The target is an AraC effector-binding domain-containing protein from unclassified Alphaproteobacteria.

Target sequence: MTLATVTDLQPQSGAGIEVTCPRPQLVPTIRQTFDRIYKPGALAPGHGHNFILYHGGTPSEITMTVGVLDRAPGGGDADVKAAHAPGGRVITATHWGDYGQMKTTYHALYAEVKARGLKLTPLSLEIYGDWSDDPAKVRTDLYLYLAVGI

Starting minibinder: QEPPSSYEKQIERLMDQANRYYEEVFVKGGDDDDDEEELLIDYLSLVAAVVALLNGQYRRRERRR

Predicted structure:
């Protein structure tokens, strides 16, 4: 059972690239962008979690920030800049492992938004946990940013 | 040379699924707002699943540097 929680998220700093792409190119764009970020010299040395901040868009295009938290730009790629996940009121859930069940976690988030009468903004955030040989031990934190009430 | 070829195959499969859902949501569209919302959620969840798998690849590469 996935537990969705309304909470206040603290702002978080990192490094990344802001991109806009046609929606059918979303996955390949994310892959290409992480490939750039992980080239030697693109990030300063350190450790941090991969994240995607979706800014929203039109029906045909989406803007997002692809990045790594707690890292700084290394100087080796001019497009890798300081970036951040903003603070704010969110509804959140943690998904553990079983990537085939990600749909269930997302449906639980949206069902709770509907059940509580909450209003979403276009902004959402995904934070990916540490690597493990056991996929069941990998976490993904999902955040949907909420609008202030009517 | 251990496959993470299992990762690449999973990524390819999920990307194919995401492309099919994209056609249902953004090209063909539904007549009902509820149907369209469910397809959108399903699309987003497939994207998230792919990115979670990609995350594993980048974390493994960084660990081996």
């Amino acid at each position: 059972m996935t537990l969705a929680t309304v909470t206040d998220l603290q702002p978080q700093s990192g490094a990344g690239i802001e991109v806009t792409c046609p929606r059918p190119q979303l996955v390949p764009t994310i892959r290409q962008t992480f490939d750039r970020i992980y080239k030697p010299g693109a990030l300063a040395p350190g450790h941090g979690h991969n994240f995607i901040l979706y800014h929203g868009g039109t029906p045909s295009e989406i803007t997002m920030t692809v990045g790594v938290l707690d890292r700084a730009p290394g100087g080796g790629d001019a497009d890798v800049k300081a970036a951040h996940a903003p603070g704010g009121r969110v509804i959140t859930a943690t998904h553990w492992g079983d990537y085939g069940q990600m749909k269930t976690t997302y449906h639980a988030l949206y069902a709770e938004v509907k059940a509580r009468g909450l209003k979403l903004t276009p902004l959402s955030l995904e934070i990916y946990g540490d690597w493990s040989d056991d996929p069941a031990k990998v976490r993904t934190d999902l955040y949907l940013y909420l609008a202030v009430g009517i | 040379q251990e496959p993470p070829s299992s990762y690449e195959k999973q990524i390819e499969r999920l990307m194919d699924q995401a492309n099919r859902y994209y056609e249902e949501v953004f090209v063909k569209g539904g007549d009902d707002d509820d149907d369209e919302e469910e397809l959108l959620i399903d699309y987003l969840s497939l994207v998230a699943a792919v990115v979670a798998l990609l995350n594993g690849q980048y974390r493994r590469r960084e660990r081996r540097r």

Nothing here was tested in an assay: all structures and effects on binding are a model's predictions.

## Variant 1

Q: Binder Ile41 lies against target Tyr106, His107 and Tyr110, Ala49 against Tyr99, and Asn55 hydrogen-bonds to Asn50 and the Gly129 backbone. What do Ile41Ser, Ala49Phe and Asn55Gln do?

A: They are predicted to diminish binding sharply, and the binder cannot be placed reliably. Lost hydrophobic contact, crowding or misplaced hydrogen bonds could each be responsible.

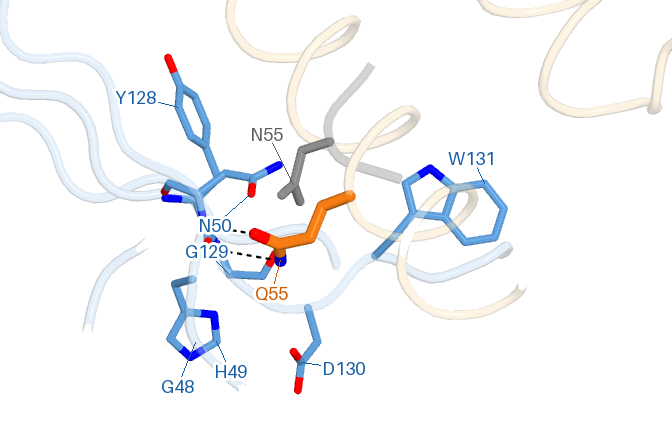
Asn55Gln near target Asn50, Tyr128 and Gly129, with the old side chain gray, the new one orange and target residues blue. Each close-up shows one of several predicted models, with close polar atoms joined by dashes; the text counts only contacts that most of the models share.

## Variant 2

Q: What about Ile41Val with Asp42Glu, where the aspartate touches target Lys103 and hydrogen-bonds to His107?

A: The pair is predicted to be tolerated, without a gain, so the start remains the incumbent. Valine keeps isoleucine's partners, while glutamate trades the His107 bond for a Lys103 salt bridge, perhaps an even exchange.

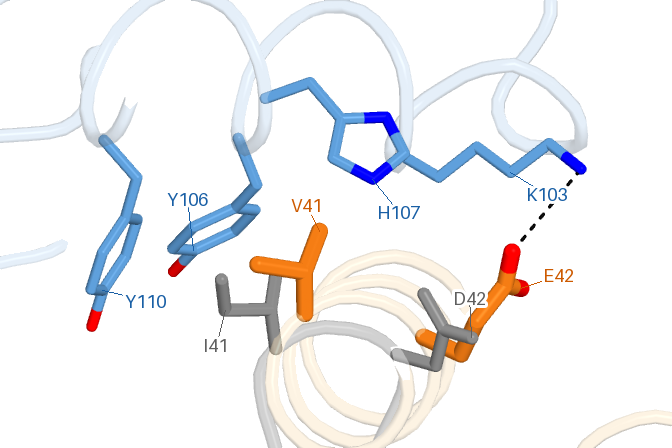
Ile41Val and Asp42Glu beside target Lys103, Tyr106, His107 and Tyr110.

## Variant 3

Q: Binder Arg60 rests on target Trp131. How does Arg60Phe fare?

A: It is predicted to boost binding and becomes the incumbent. Phenylalanine keeps the contact, and its uncharged ring may suit the tryptophan better. Binder Leu44 and Ala48 also pick up target Tyr106.

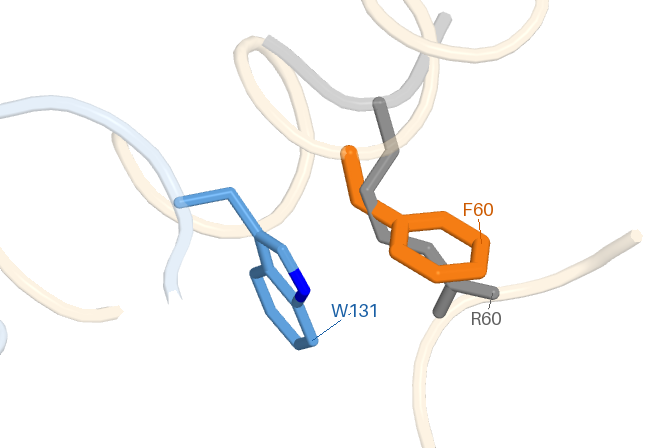
Arg60Phe beside target Trp131.

## Variant 4

Q: Binder Gln57 hydrogen-bonds to target Arg31. What follows from Gln57Tyr?

A: It comes out behind in the prediction and is dropped. Tyrosine finds no lasting partner, and binder Glu8 loses its salt bridge to Arg31, suggesting that the ring disrupts the polar network around this arginine.

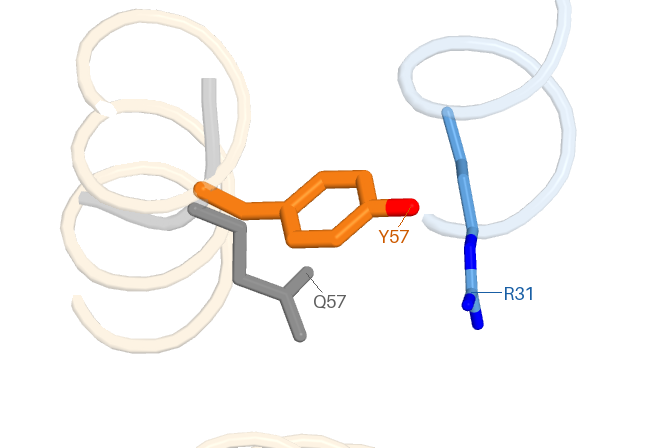
Gln57Tyr near target Arg31.

## Variant 5

Q: Binder Pro4 has no stable target contact, and Ala52 sits against target Tyr128. What happens with Pro4Arg and Ala52Lys?

A: The variant is far less likely to bind, by the model, and has no dependable placement. A long, charged lysine probably fits poorly in alanine's space, though Pro4Arg may contribute.

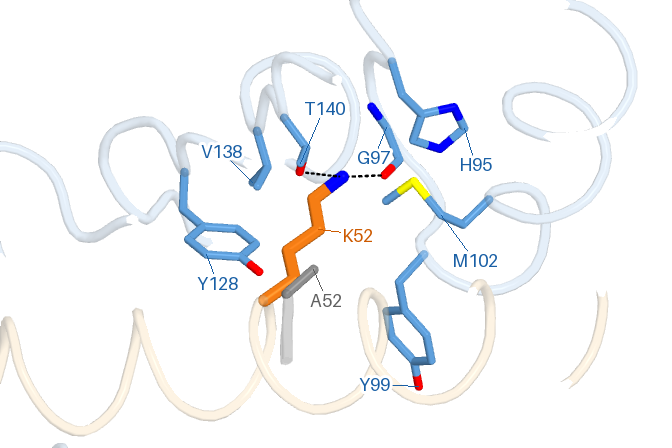
Ala52Lys among target Tyr99, Met102 and Tyr128.

## Variant 6

Q: Binder Tyr43 grazes target Arg23 and Leu26, while Leu39 and Leu53 have no regular partners. What do Leu39Ala, Tyr43Phe and Leu53Val bring?

A: They are predicted to be damaging, so the incumbent stays. Phe43 meets target Leu26 and Val53 meets Tyr99, but binder Ser45 and Ala48 leave target Tyr106, which may outweigh those gains.

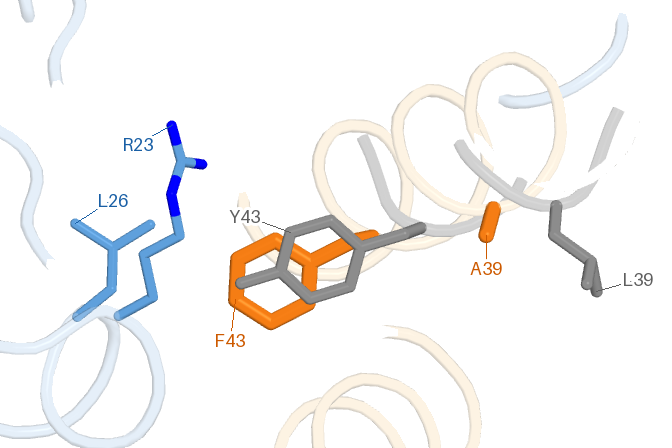
Tyr43Phe and Leu39Ala, with target Arg23 and Leu26.

## Variant 7

Q: Binder Arg13 makes no sustained target contact, Leu54 leans on target Arg31, Gly56 skims Trp131 and Arg63 lies against it. What of Arg13Ile, Leu54Gln, Gly56Trp and Arg63Trp?

A: This set falls far behind in the prediction, with no trustworthy bound structure. Tryptophan may crowd glycine's place, or glutamine may weaken hydrophobic packing, but neither is tested alone.

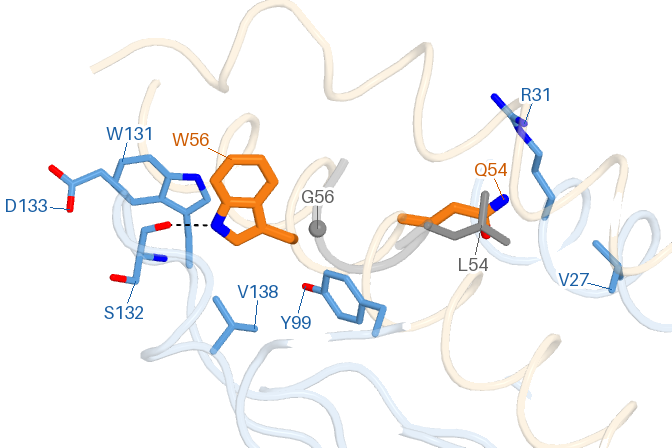
Gly56Trp and Leu54Gln near target Arg31 and Trp131.

## Variant 8

Q: Binder Tyr22 covers target Arg23 and Pro24, Val50 touches Val27, and Phe60 and Arg63 meet Trp131. How do Tyr22Asp, Val50Tyr, Phe60Met and Arg63Val compare?

A: They are predicted to diminish binding and are discarded. Tyr50 additionally reaches target Arg31, but Asp22 keeps only Pro24, and both Met60 and Val63 leave Trp131. Uncovering the tryptophan is one plausible cost.

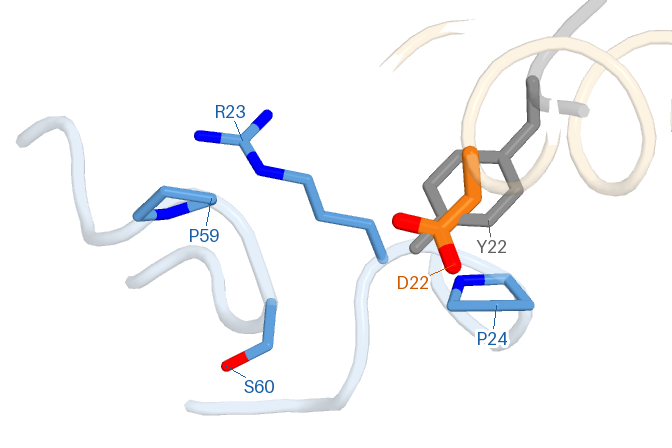
Tyr22Asp beside target Arg23 and Pro24.

## Variant 9

Q: Binder Leu54 lies along target Arg31. What does Leu54Met do alone?

A: It is less likely to bind, by the model, and is not kept. Methionine adds target Ile30, yet binder Leu44 and Ser45 lose target Tyr106, and binder Asp42 loses its Lys103 salt bridge. Leucine's shape may seat the helix better.

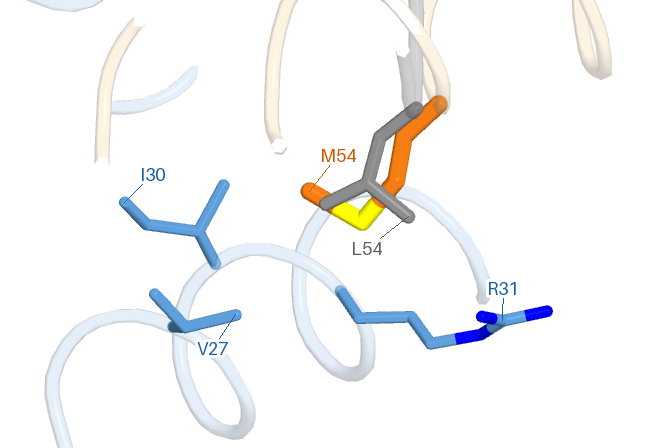
Leu54Met by target Val27, Ile30 and Arg31.

## Variant 10

Q: Binder Gly56 brushes target Trp131, and Phe60 rests against it. What comes of Gly56Ala with Phe60Trp?

A: The pair comes out behind the incumbent in the prediction. Both keep their Trp131 contacts, but binder Leu44 and Ser45 again lose target Tyr106. The extra bulk may nudge the helix.

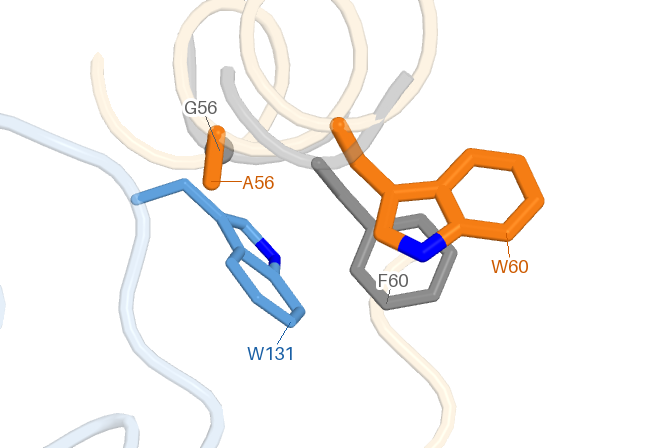
Phe60Trp and Gly56Ala beside target Trp131.

## Variant 11

Q: Binder Phe26 touches target Arg23 and Pro59, Val47 touches Leu26 and Val27, and Arg63 touches Trp131. What is the effect of Phe26Tyr, Val47Ala and Arg63Lys?

A: They are predicted to be damaging and are set aside. Tyr26 retains only Pro59, Lys63 leaves Trp131, and Ala47 hardly reaches its neighbours, probably underfilling a hydrophobic patch.

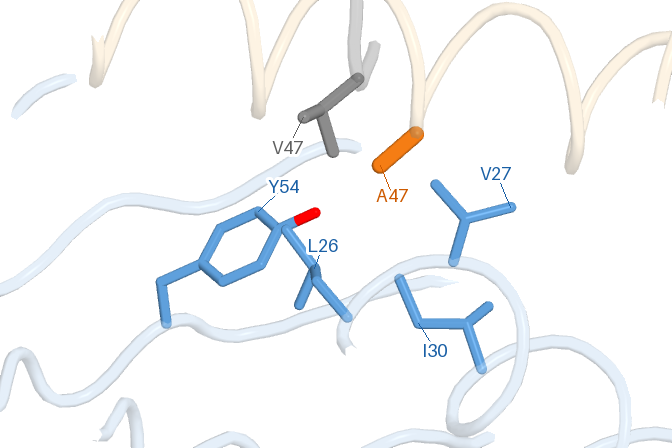
Val47Ala facing target Leu26, Val27, Ile30 and Tyr54.

## Variant 12

Q: Binder Gln10 has no fixed partner, and Leu44 meets target Tyr106 and Tyr110. Binder Arg59 hydrogen-bonds to target Tyr38 and the Gly48 backbone, salt-bridges to Asp130 and touches Trp131. What about Gln10Glu, Leu44Met and Arg59Gln?

A: Together they are predicted to be advantageous, making a new incumbent. Glu10 hydrogen-bonds to target Tyr99, Met44 switches to Leu26 and Tyr54, and Gln59 bonds to the Gly129 and Trp131 backbones. Binder Tyr7 also gains a Trp131 hydrogen bond. These contacts may more than repay the lost salt bridge, though the credit cannot be divided.

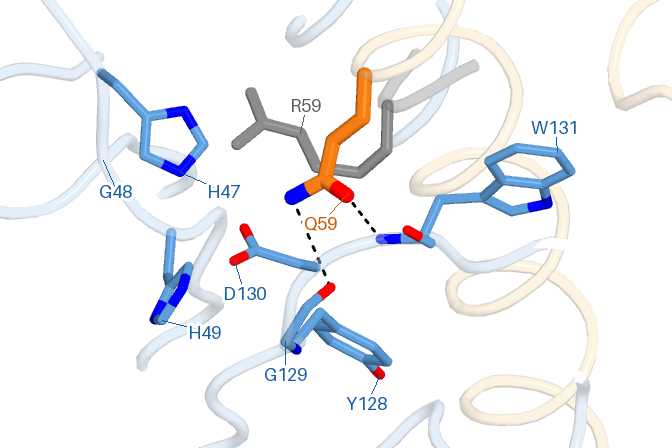
Arg59Gln by target Gly48, Gly129, Asp130 and Trp131.

## Variant 13

Q: Binder Glu2 grazes target Trp131, Glu36 holds nothing consistently, Glu38 meets His107, and Ser45 meets Met102 and Lys103. How do Glu2Met, Glu36Met, Glu38Asp and Ser45Gly fare?

A: They come out ahead in the prediction, and all are carried forward. Met2, Met36 and Asp38 behave like their predecessors, while Gly45 only skims target Met102, Lys103 and Tyr106. The contacts do not explain the gain.

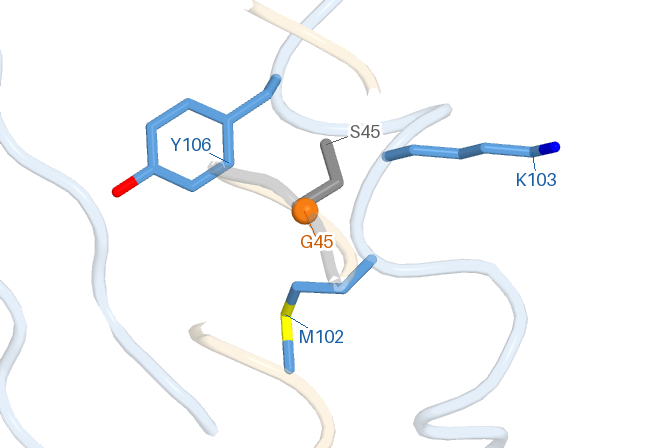
Ser45Gly opposite target Met102, Lys103 and Tyr106.

## Variant 14

Q: Binder Gln1 lightly touches target Asp133 and Pro135, and Asn19 has no lasting target contact. What do Gln1Ser and Asn19Ala do?

A: The variant is more likely to bind, by the model, and takes over as incumbent. Contacts are unchanged, so the reason is uncertain; alanine may stabilize the first helix.

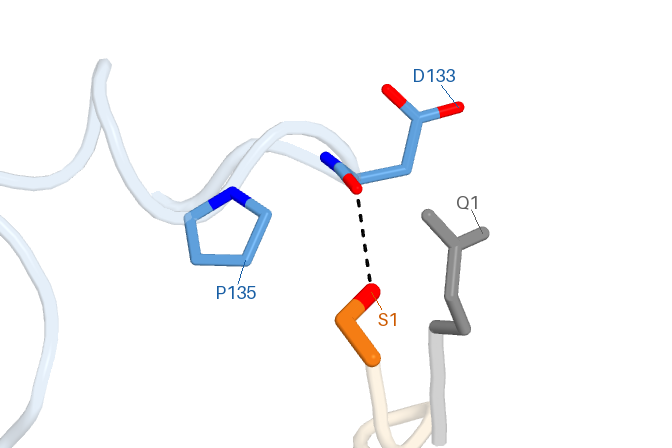
Gln1Ser near target Asp133 and Pro135.

## Variant 15

Q: Binder Glu8 salt-bridges to target Arg31, Leu54 leans on that arginine, and Val51 nestles among Ile30, Ile52 and Tyr128. What follows from Glu8Asp, Val51Thr and Leu54Met?

A: They are predicted to diminish binding and are dropped. Met54 stays on Arg31, but Asp8 loses the bridge, presumably being too short. Thr51 keeps only Tyr128, and its hydroxyl probably suits this nonpolar pocket poorly.

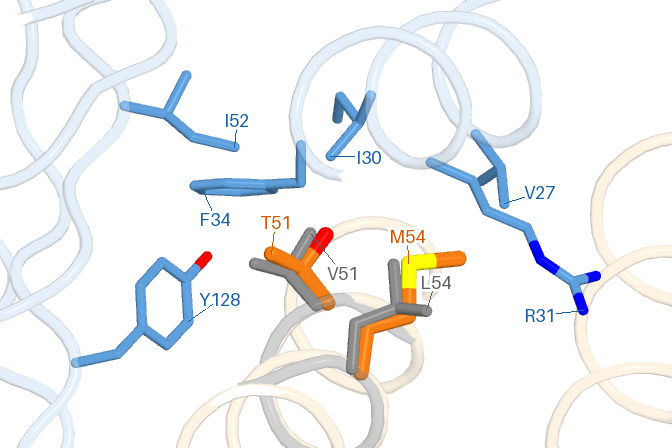
Val51Thr and Leu54Met near target Ile30, Arg31, Ile52 and Tyr128.

## Variant 16

Q: Binder Leu53 now rests against target Tyr99. What does Leu53Val do by itself?

A: It is predicted to be highly damaging, and leucine stays. Valine still touches Tyr99, while binder Met15 loses target Arg31, which hardly explains so large a drop. Valine's branching near the backbone may disturb the helix or its packing.

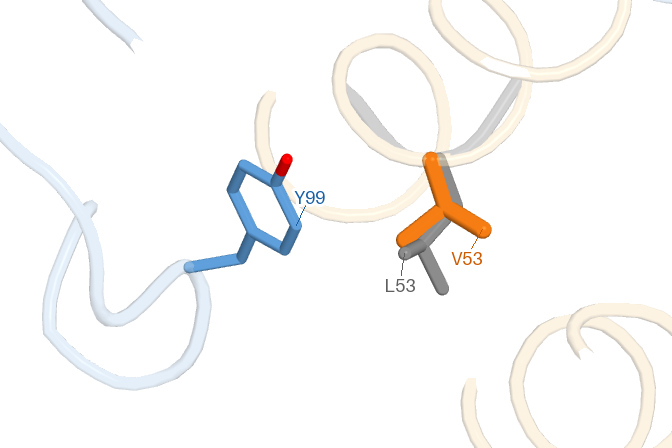
Leu53Val beside target Tyr99.

## Variant 17

Q: Binder Pro4 touches target Trp131, Tyr7 hydrogen-bonds to it, Leu14 meets Tyr99, and Tyr22 covers Arg23 and Pro24. What about Pro4Leu, Tyr7Phe, Leu14Ile and Tyr22Arg?

A: They trail the incumbent by far in the prediction. Leu4 and Ile14 lose their partners, Phe7 touches Trp131 without a hydrogen bond, and Arg22 keeps only Pro24. Binder Glu10 also loses its bond to target Tyr99, so the first helix seems to loosen its grip.

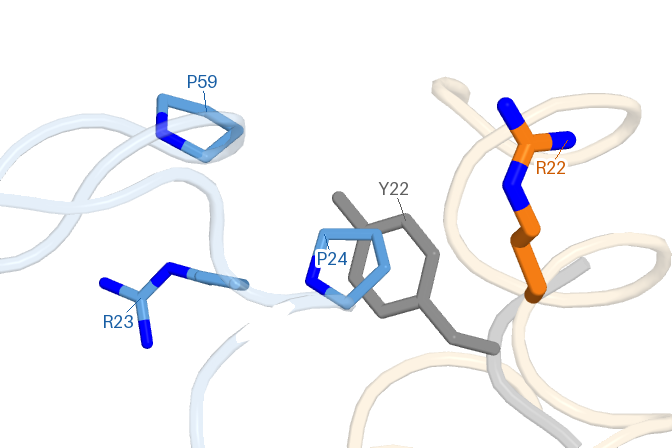
Tyr22Arg by target Arg23, Pro24 and Pro59.

## Variant 18

Q: Binder Tyr43 skims target Arg23, Leu26 and Val27, and Val51 sits among Ile30, Ile52 and Tyr128. Binder Arg61 lies near the like-charged target Arg31, and Arg65 bonds to the Tyr38 backbone. How do Tyr43Trp, Val51Met, Arg61Tyr and Arg65Gln compare?

A: The variant is much less likely to bind, by the model, and is discarded. Trp43 meets target Leu26 and Met51 adds Phe34, while Tyr61 and Gln65 hold nothing. Binder Ala52 loses target Tyr128, hinting that methionine overfills the pocket, though any of the changes could contribute.

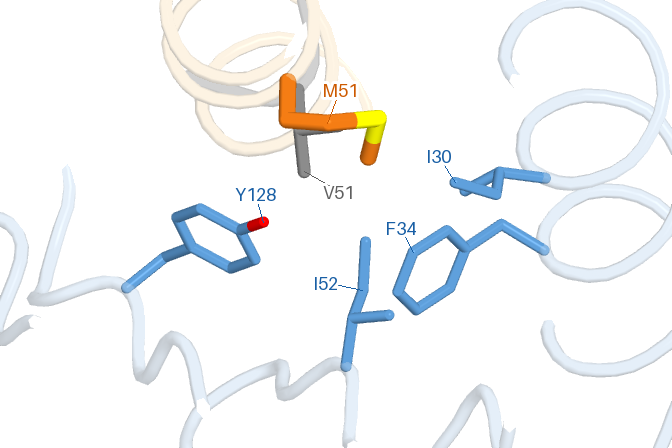
Val51Met among target Ile30, Phe34, Ile52 and Tyr128.

## Variant 19

Q: Binder Glu8 pairs with target Arg31, Ile11 grazes it, and Ala49 lies against Tyr99. What comes of Glu8Asp, Ile11Tyr and Ala49Ile?

A: They are predicted to diminish binding greatly, and the incumbent holds. Tyr11 settles on target Arg31 and Ile49 adds Met102, but the binder shifts, losing the Arg31 salt bridge and Glu10's bond to Tyr99. The larger side chains may force it out of position.

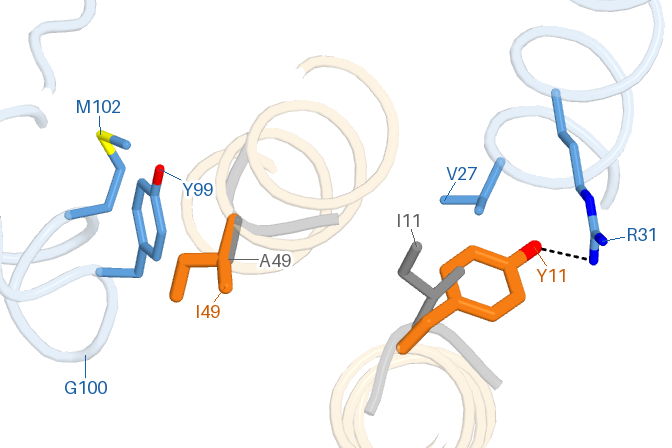
Ala49Ile and Ile11Tyr near target Arg31, Tyr99 and Met102.

## The overall best

Variant 14, which also carries the changes of variants 3, 12 and 13, is predicted to bind far better than the start: SMPPSSYEKEIERLMDQAARYYEEVFVKGGDDDDDMEDLLIDYMGLVAAVVALLNGQYQFRERRR

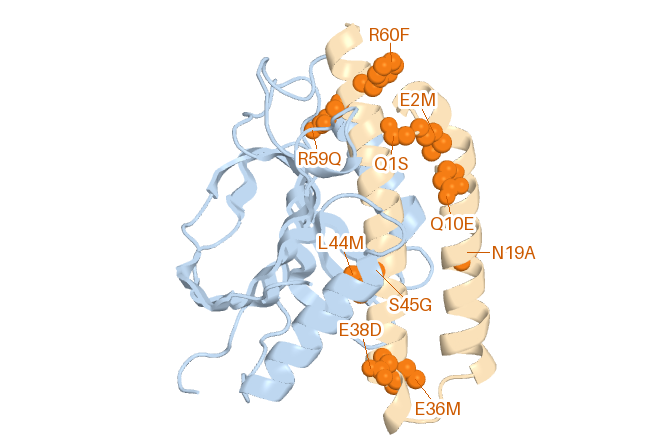
The final complex, with the target pale blue, the binder pale orange and side chains that differ from the start as orange spheres.

## What this target wants

The predictions favor a closely fitted, nonpolar face on the binder's second helix. Single changes support leucine at 53, against target Tyr99, and at 54, against Arg31. Combined changes suggest valine at 47 and 51 for the patch formed by target Leu26, Val27, Ile30 and Ile52, alanine at 49 and 52 against Tyr99 and Tyr128, and isoleucine or valine at 41 beside Tyr106.

Polar contacts frame this face: binder Glu8 with target Arg31, Glu10 with Tyr99, Tyr7 with Trp131, Asn55 with Asn50, and Gln59 with the Gly129 and Trp131 backbones. Binder Tyr22 covers target Arg23 and Pro24, and Tyr58, never varied, spans Phe34, Asp35 and Tyr38. Phenylalanine is favored over arginine at 60, although its Trp131 contact is no longer steady in the final design.

The predictions discourage tyrosine at 57, and variants that enlarge 49, 51, 52 or 56, or shorten Glu8, all fall behind, though each carries other changes. An added contact often comes with a predicted loss when the fit elsewhere suffers.